# Reshaping a nanobody against an F420-dependent NADP oxidoreductase

The target is a coenzyme F420-dependent NADP oxidoreductase from Actinomycetes, possibly a single domain of it: MVVDATNPINETYSDLAITGTSGAEAVQQAVGAVPVVKAFNTVFASRYAAPTENGQPLQLLLAGDDADARARVAELATSLGFAPLDAGGLRLARSLEEIAFLNITLNATKGWAWQSAFQLVGPTA

The starting binder is a 125-residue nanobody: QVQLVESGGGSVQAGGSLRLSCAASGSTSSPFLYGWFRQAPGKEREGVAALRAYDLATYYADSVKGRFTVSLDNAKNTVYLQMNSLKPEDTALYYCAATRRMIGVKDFFKNAEYWGQGTQVTVSA

Predicted starting complex, target first:
């Protein structure tokens, strides 16, 4: 399988590089039958060593069309200390790329230190 | 705002290694990109390596690819350049540089925002 952890943003950082689809969907088209999972793109590198906030694991959003591939990536995310959040089909990779772009943009425009994370606050269980 | 202080330069024989350090201070905002430039005698200053803060993505000039490694220690706000398999043509004044602007590496290599004083690297045959 291929795990797409990239954030495909244009060279001026004004938008995502691809509109109407996603980078992950483009990778899926290029690799054919190989399962693609979008994951790890929504969390800044600074958080991977200790992926917790207020005693709770940071959520790690993931999306892909192959359920077994999503489950394997969720196991990896759990082993790293994240709370995996399975968004379902690869169509949602656009949303994962937009969430990451928003977080990047907020840090750049607000002058933050690249440590912020979006967390879906419940009820979620 | 951002202050950059290089260290670790010196003289080494061809085939040797050096590790340059660049400590960033003076602002609560972390740079968007860090990089290393060099200027050999009689030459224009050139970009050598760059690192993006939010995902630690790296870029290298073709002349150093596979020999040099840029890395970041977020806790210390320190960027490193590990230089291996050094050649006499690597002899130059090496500068640490950074920007807080959301720009691509190509534009960063043309016009970085903050500069260190430079540290001399001399590689003898």

Residues are numbered sequentially along each chain, not by an antibody scheme. The structures and the effects on binding are all computed, not measured.

The site combines target loop residues Y13, F44, G111 and W114 with helical residues A45, I104 and A108. In the binder's CDR1, S29 rests on target G111, the P31 backbone hydrogen-bonds to target W114, and F32 lies against target Y13 and W114. In CDR2, R52 hydrogen-bonds to target Y13 and L56 touches target A45, while Y54 nestles against target F44, I104 and W114 and pairs its backbone with that of A45. CDR3 brings M102 up against target Y13 and A108.

## Round 1: S29Q

With S29Q, predicted binding holds steady versus the running best, here the starting design. Serine and glutamine at this CDR1 position both rest on target G111, so the longer polar side chain appears to add nothing useful. Serine stays.

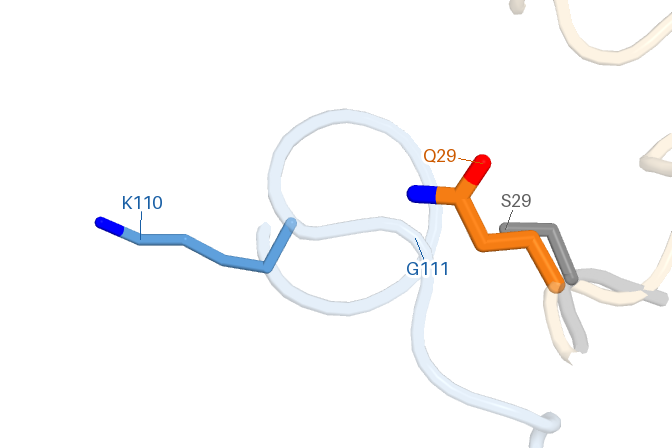
S29Q beside target K110 and G111, with the old side chain gray, the new one orange and target residues blue. Throughout, dashed lines are the polar contacts of just the one model drawn; the discussion ignores those that don't recur across predictions.

## Round 2: R52H

The modelled interaction between the target and the R52H variant suffers badly. The CDR2 arginine hydrogen-bonds to target Y13, and histidine may be too short to do the same. The variant cannot be placed reliably on the target, so that remains an inference. R52 is kept.

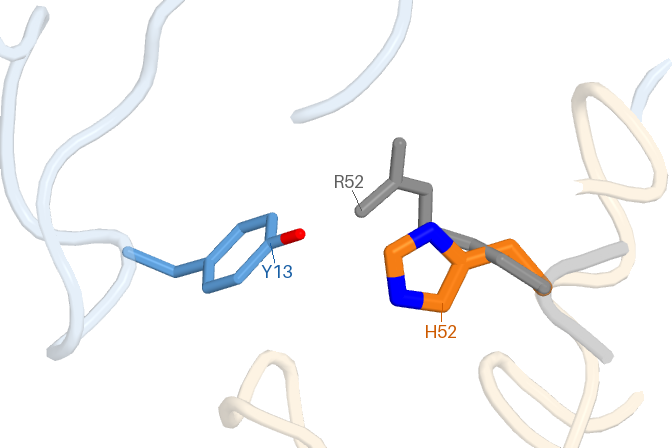
R52H with target Y13.

## Round 3: P31V

The predicted effect of P31V on binding is neutral. This CDR1 residue hydrogen-bonds to target W114 through its backbone, and valine preserves the bond, suggesting that the proline ring is not needed to position it. The swap is not carried forward.

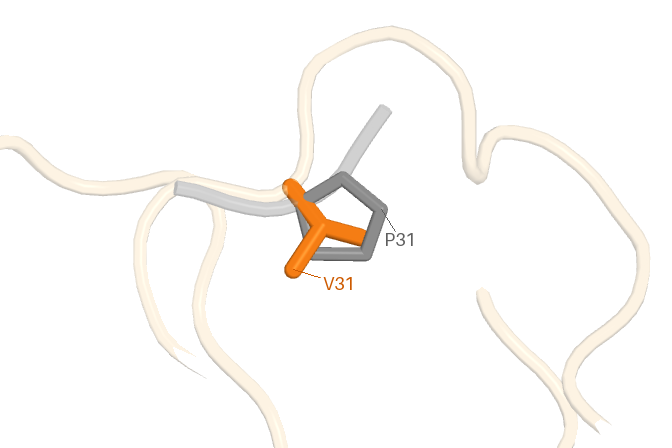
P31V, with no target residue near enough to be drawn.

## Round 4: D55H

The D55H variant is expected to bind far more weakly than the running best. The CDR2 aspartate only grazes target A45, and the histidine variant has no dependable binding geometry. So slight a contact does not explain the loss, though aspartate might help shape the loop. D55 stays.

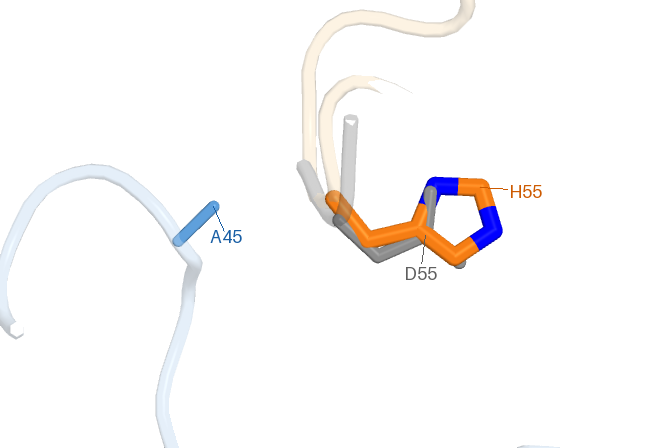
D55H with target A45.

## Round 5: D107S

If the binder undergoes D107S, its complex is predicted to form more readily. The CDR3 aspartate has no consistent contact with the target, whereas serine hydrogen-bonds to target E11. Over in CDR2, Y54 gains both a hydrogen bond and packing with target Y13. Removing a negative charge near a glutamate plausibly lets the binder settle against this target loop. D107S joins the running best.

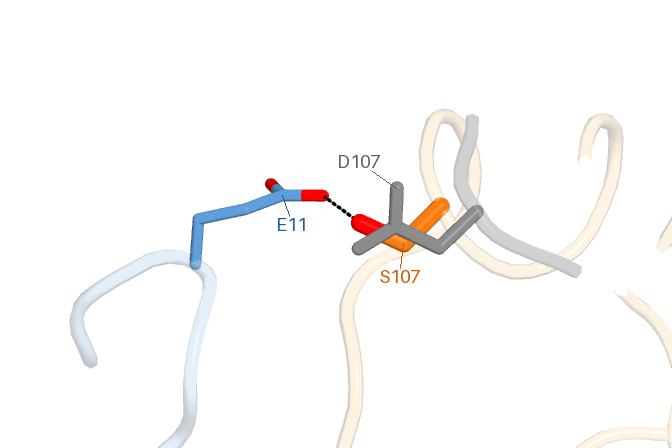
D107S with target E11.

## Round 6: Y54F

With Y54F, predicted binding deteriorates sharply versus the running best. Phenylalanine still lies against target F44, I104 and W114 and keeps the backbone bond to target A45, but both the hydrogen bond and the packing with target Y13 disappear. Only a hydroxyl has been removed, so that group seems to secure Y13 against the ring. Tyrosine is retained.

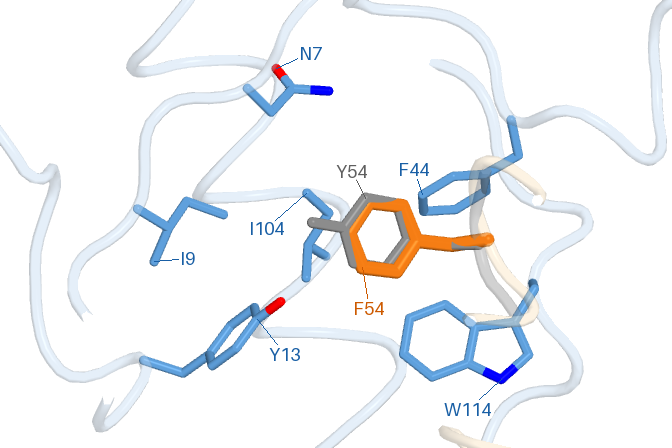
Y54F among target residues including Y13, F44, I104 and W114.

## Round 7: G104D

The computed interaction between the target and the G104D variant suffers. The CDR3 glycine makes a main-chain hydrogen bond with the backbone of target E11. Aspartate gives that up and puts a negative charge close to the glutamate, while binder Y54 loses its hydrogen bond and packing with target Y13. Repulsion is a likely contributor, though simply adding a side chain could also disturb the loop. Glycine stays.

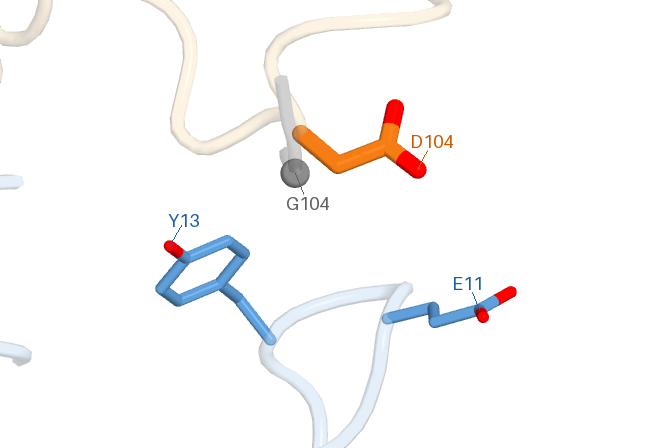
G104D with target E11 and Y13.

## Round 8: Y54R

The predicted effect of Y54R is severely detrimental. Tyrosine bridges target Y13, F44, I104 and W114, a largely hydrophobic surface that presumably suits a flexible, charged side chain poorly. No trustworthy arrangement emerges for the arginine variant, so its contacts cannot be read, and the swap is dropped.

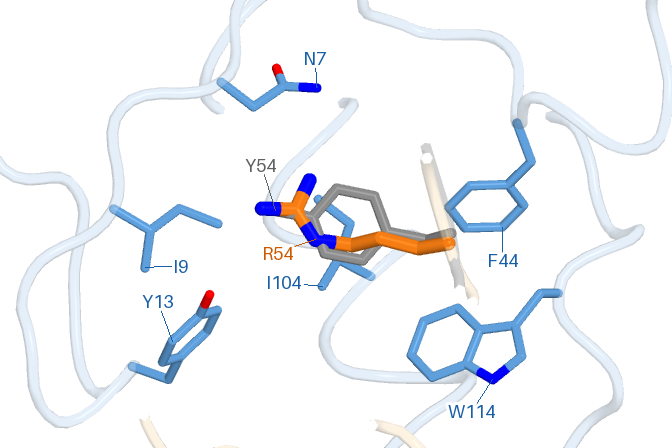
Y54R among target residues including Y13, F44, I104 and W114.

## Round 9: F32A

Modelled binding of the F32A variant is on par with that of the running best. Alanine at this CDR1 position still touches target W114 but no longer reaches Y13. Binder M102 meanwhile trades a contact with target T105 for one with W114, which may compensate for the missing ring. F32 remains.

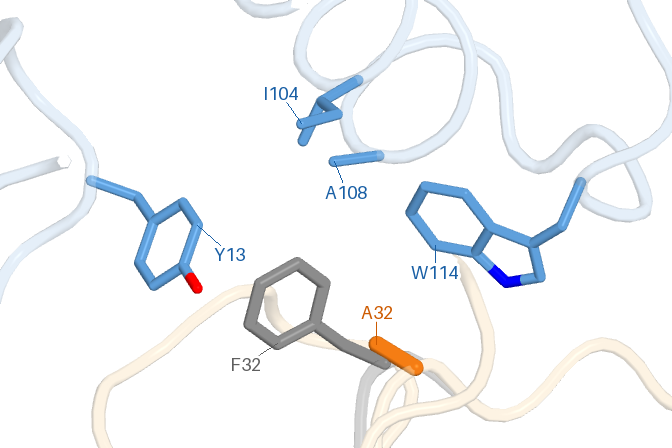
F32A with target Y13, I104, A108 and W114.

## Round 10: L56Y/R101G

With L56Y/R101G, the complex is expected to form more readily. In CDR2, tyrosine keeps leucine's contact with target A45 and extends along the helix to S46. In CDR3, neither arginine nor glycine at 101 engages the target consistently. Binder N74 also gains a hydrogen bond to the backbone of target A113.

The broader ring may help, but so might a more flexible CDR3, and neither swap is tested alone. Both enter the running best.

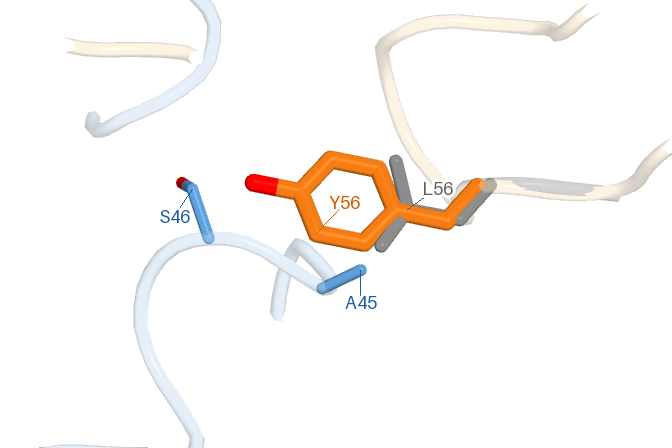
L56Y with target A45 and S46.

## Round 11: K106R

With K106R, computed binding holds steady versus the running best. The CDR3 lysine has no lasting target contact, while arginine forms a salt bridge with target E11. The new bridge brings no clear gain, perhaps because pairing the charges barely repays the cost of stripping away their water. Lysine stays.

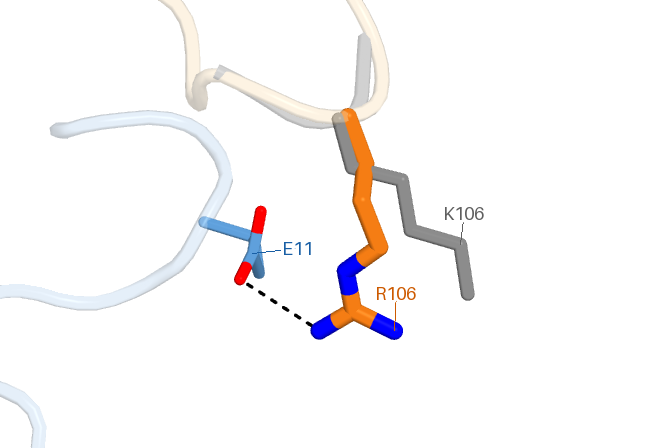
K106R with target E11.

## Round 12: P31L

The predicted interaction between the target and the P31L variant is essentially unaffected. Like valine earlier, leucine keeps the backbone hydrogen bond to target W114. Binder S29 and S30 come to rest on target A113 and G111 respectively, and the binder's K106 backbone bonds to target E11, while binder N74 lets go of target A113. These shifts appear to balance out, and proline is kept.

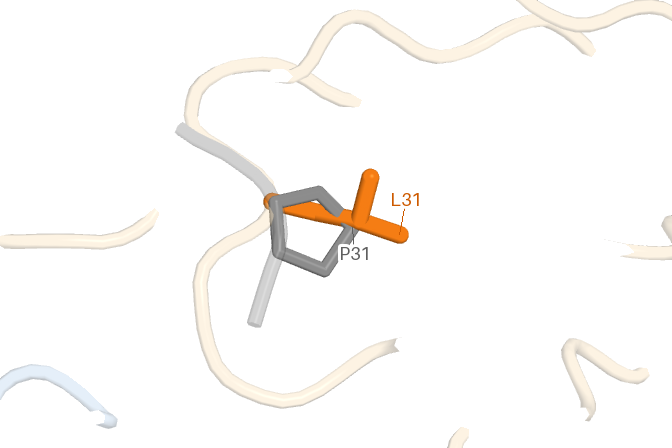
P31L, with no target residue within drawing range.

## Round 13: S29Q

On the current running best, the modelled effect of S29Q is neutral. Serine now has no persistent target contact, and glutamine restores the one with target G111. Touching that glycine seems to count for little in either background, so S29 remains.

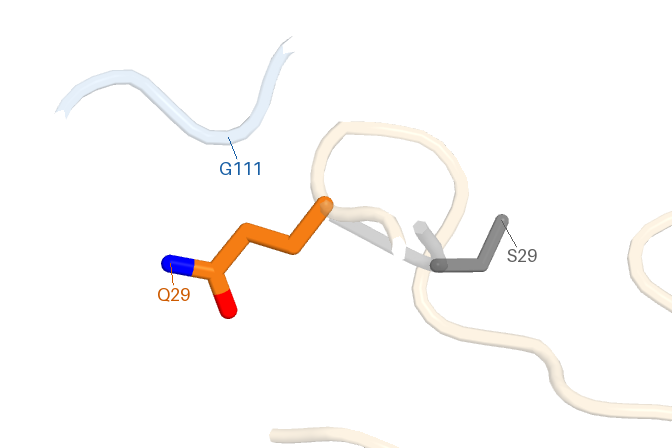
S29Q with target G111.

## Round 14: S107D

The S107D variant, which restores the starting residue, is predicted to bind on par with the running best. In this background neither side chain holds a regular contact with the target. Binder Y54 loses its hydrogen bond to target Y13, though not its packing, and binder G104 loses its backbone bond with target E11.

The contacts do not explain why these losses are tolerated. The advantage of serine in round 5 apparently depends on context, and the Y54 hydrogen bond alone may not account for round 6. Serine stays.

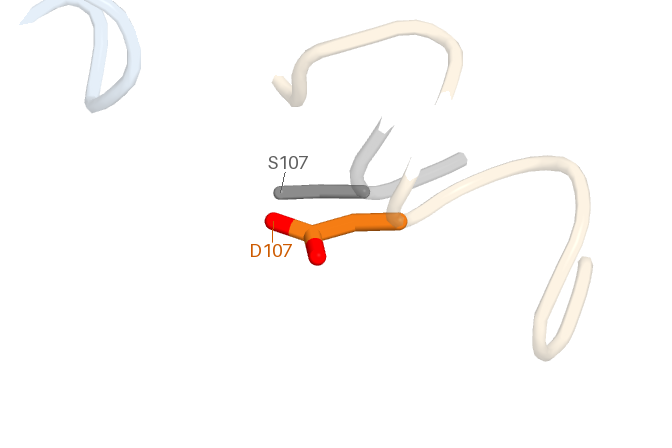
S107D, with no target residue close enough to show.

## Round 15: A53I

If the binder undergoes A53I, its complex is predicted to form more readily. Both residues at this CDR2 position lean on target W114, but the larger, branched isoleucine probably covers more of the indole. The backbone hydrogen bond to target W114 passes from binder P31 to S30, the binder's S107 backbone gains a bond to target E11, and binder N74 loses its bond to target A113. A53I is carried forward.

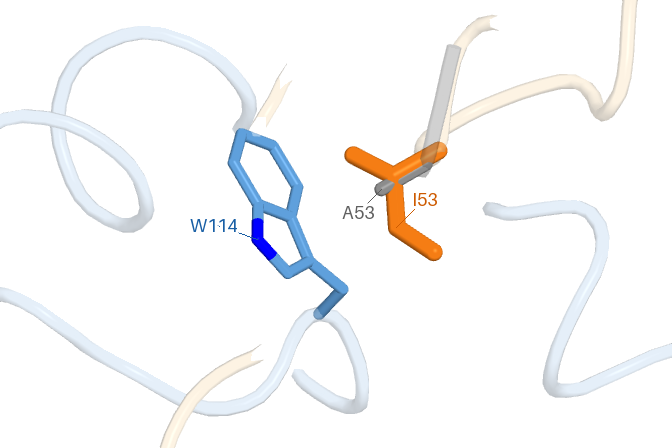
A53I with target W114.

## Round 16: Y54M

With Y54M, predicted binding deteriorates greatly versus the running best. Like phenylalanine, methionine keeps the contacts with target F44, I104, W114 and A45 but leaves Y13 altogether. Binder S30 and G104 also lose their backbone bonds to target W114 and E11 respectively, and binder M102 comes off target T105. Hydrophobic bulk alone seems insufficient here, and tyrosine is retained.

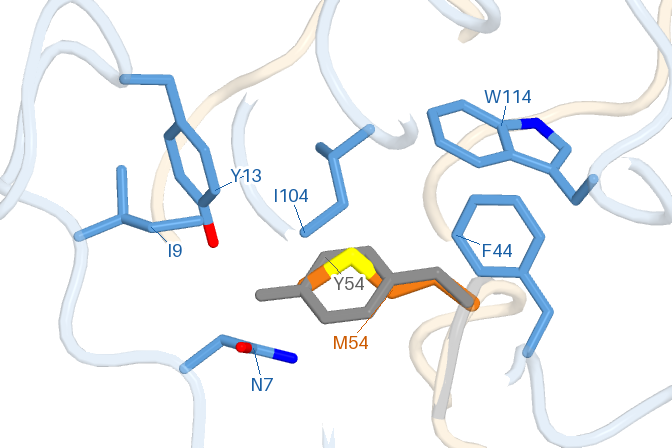
Y54M among target residues including Y13, F44, I104 and W114.

## Round 17: I103L/G104A

The modelled interaction between the target and the I103L/G104A variant suffers. In CDR3, isoleucine 103 merely brushes target E11 and Y13, and leucine brushes only Y13. Alanine at 104 replaces glycine's backbone bond to target E11 with glancing contacts to E11 and Y13. Binder Y54 also disengages from target Y13, and binder S107 loses its backbone bond to target E11.

The resemblance to G104D suggests that this loop needs glycine's small size or backbone freedom, but I103L may share the blame. Neither swap is kept.

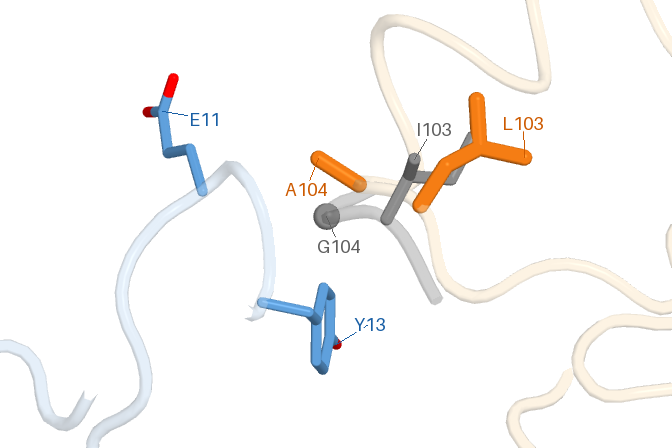
I103L/G104A with target E11 and Y13.

## The final design and what the target wants

The overall best carries A53I/L56Y/R101G/D107S: QVQLVESGGGSVQAGGSLRLSCAASGSTSSPFLYGWFRQAPGKEREGVAALRIYDYATYYADSVKGRFTVSLDNAKNTVYLQMNSLKPEDTALYYCAATRGMIGVKSFFKNAEYWGQGTQVTVSA

It is predicted to bind far better than the starting design, and its interface is modelled with confidence.

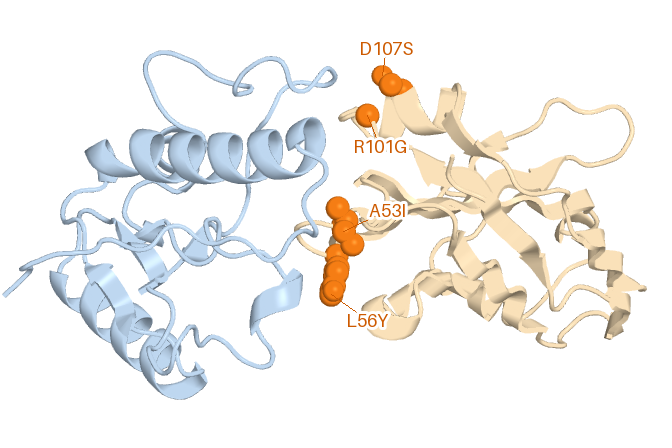
The final complex, with the target pale blue, the binder pale orange and the side chains that differ from the start as orange spheres.

Above all, the predictions favor tyrosine at binder position 54. Its ring lies against target F44, I104 and W114, its backbone pairs with target A45, and it both packs against and hydrogen-bonds to target Y13. Every variant seen to lose that packing with Y13 is predicted to bind less well. Nearby, they favor a larger hydrophobic residue, isoleucine, at binder 53 against target W114. Tyrosine at binder 56, beside target A45, is supported only in combination with glycine at 101.

In CDR3, the favored arrangement sets M102 against target Y13, T105 and A108 and offers the backbone of G104, K106 and S107 to target E11. Glycine suits binder 104, and a small, neutral, polar residue suits 107, although that benefit depends on the background. CDR1 is more forgiving, with none of the swaps at 29, 31 or 32 clearly changing predicted binding.

The predictions argue against replacing binder Y54, even with phenylalanine, against histidine at binder 52 or 55, and against an acidic residue, or probably any side chain, at binder 104. Nor do they reward every added contact, since a salt bridge from binder 106 to target E11 leaves expected binding about where it was.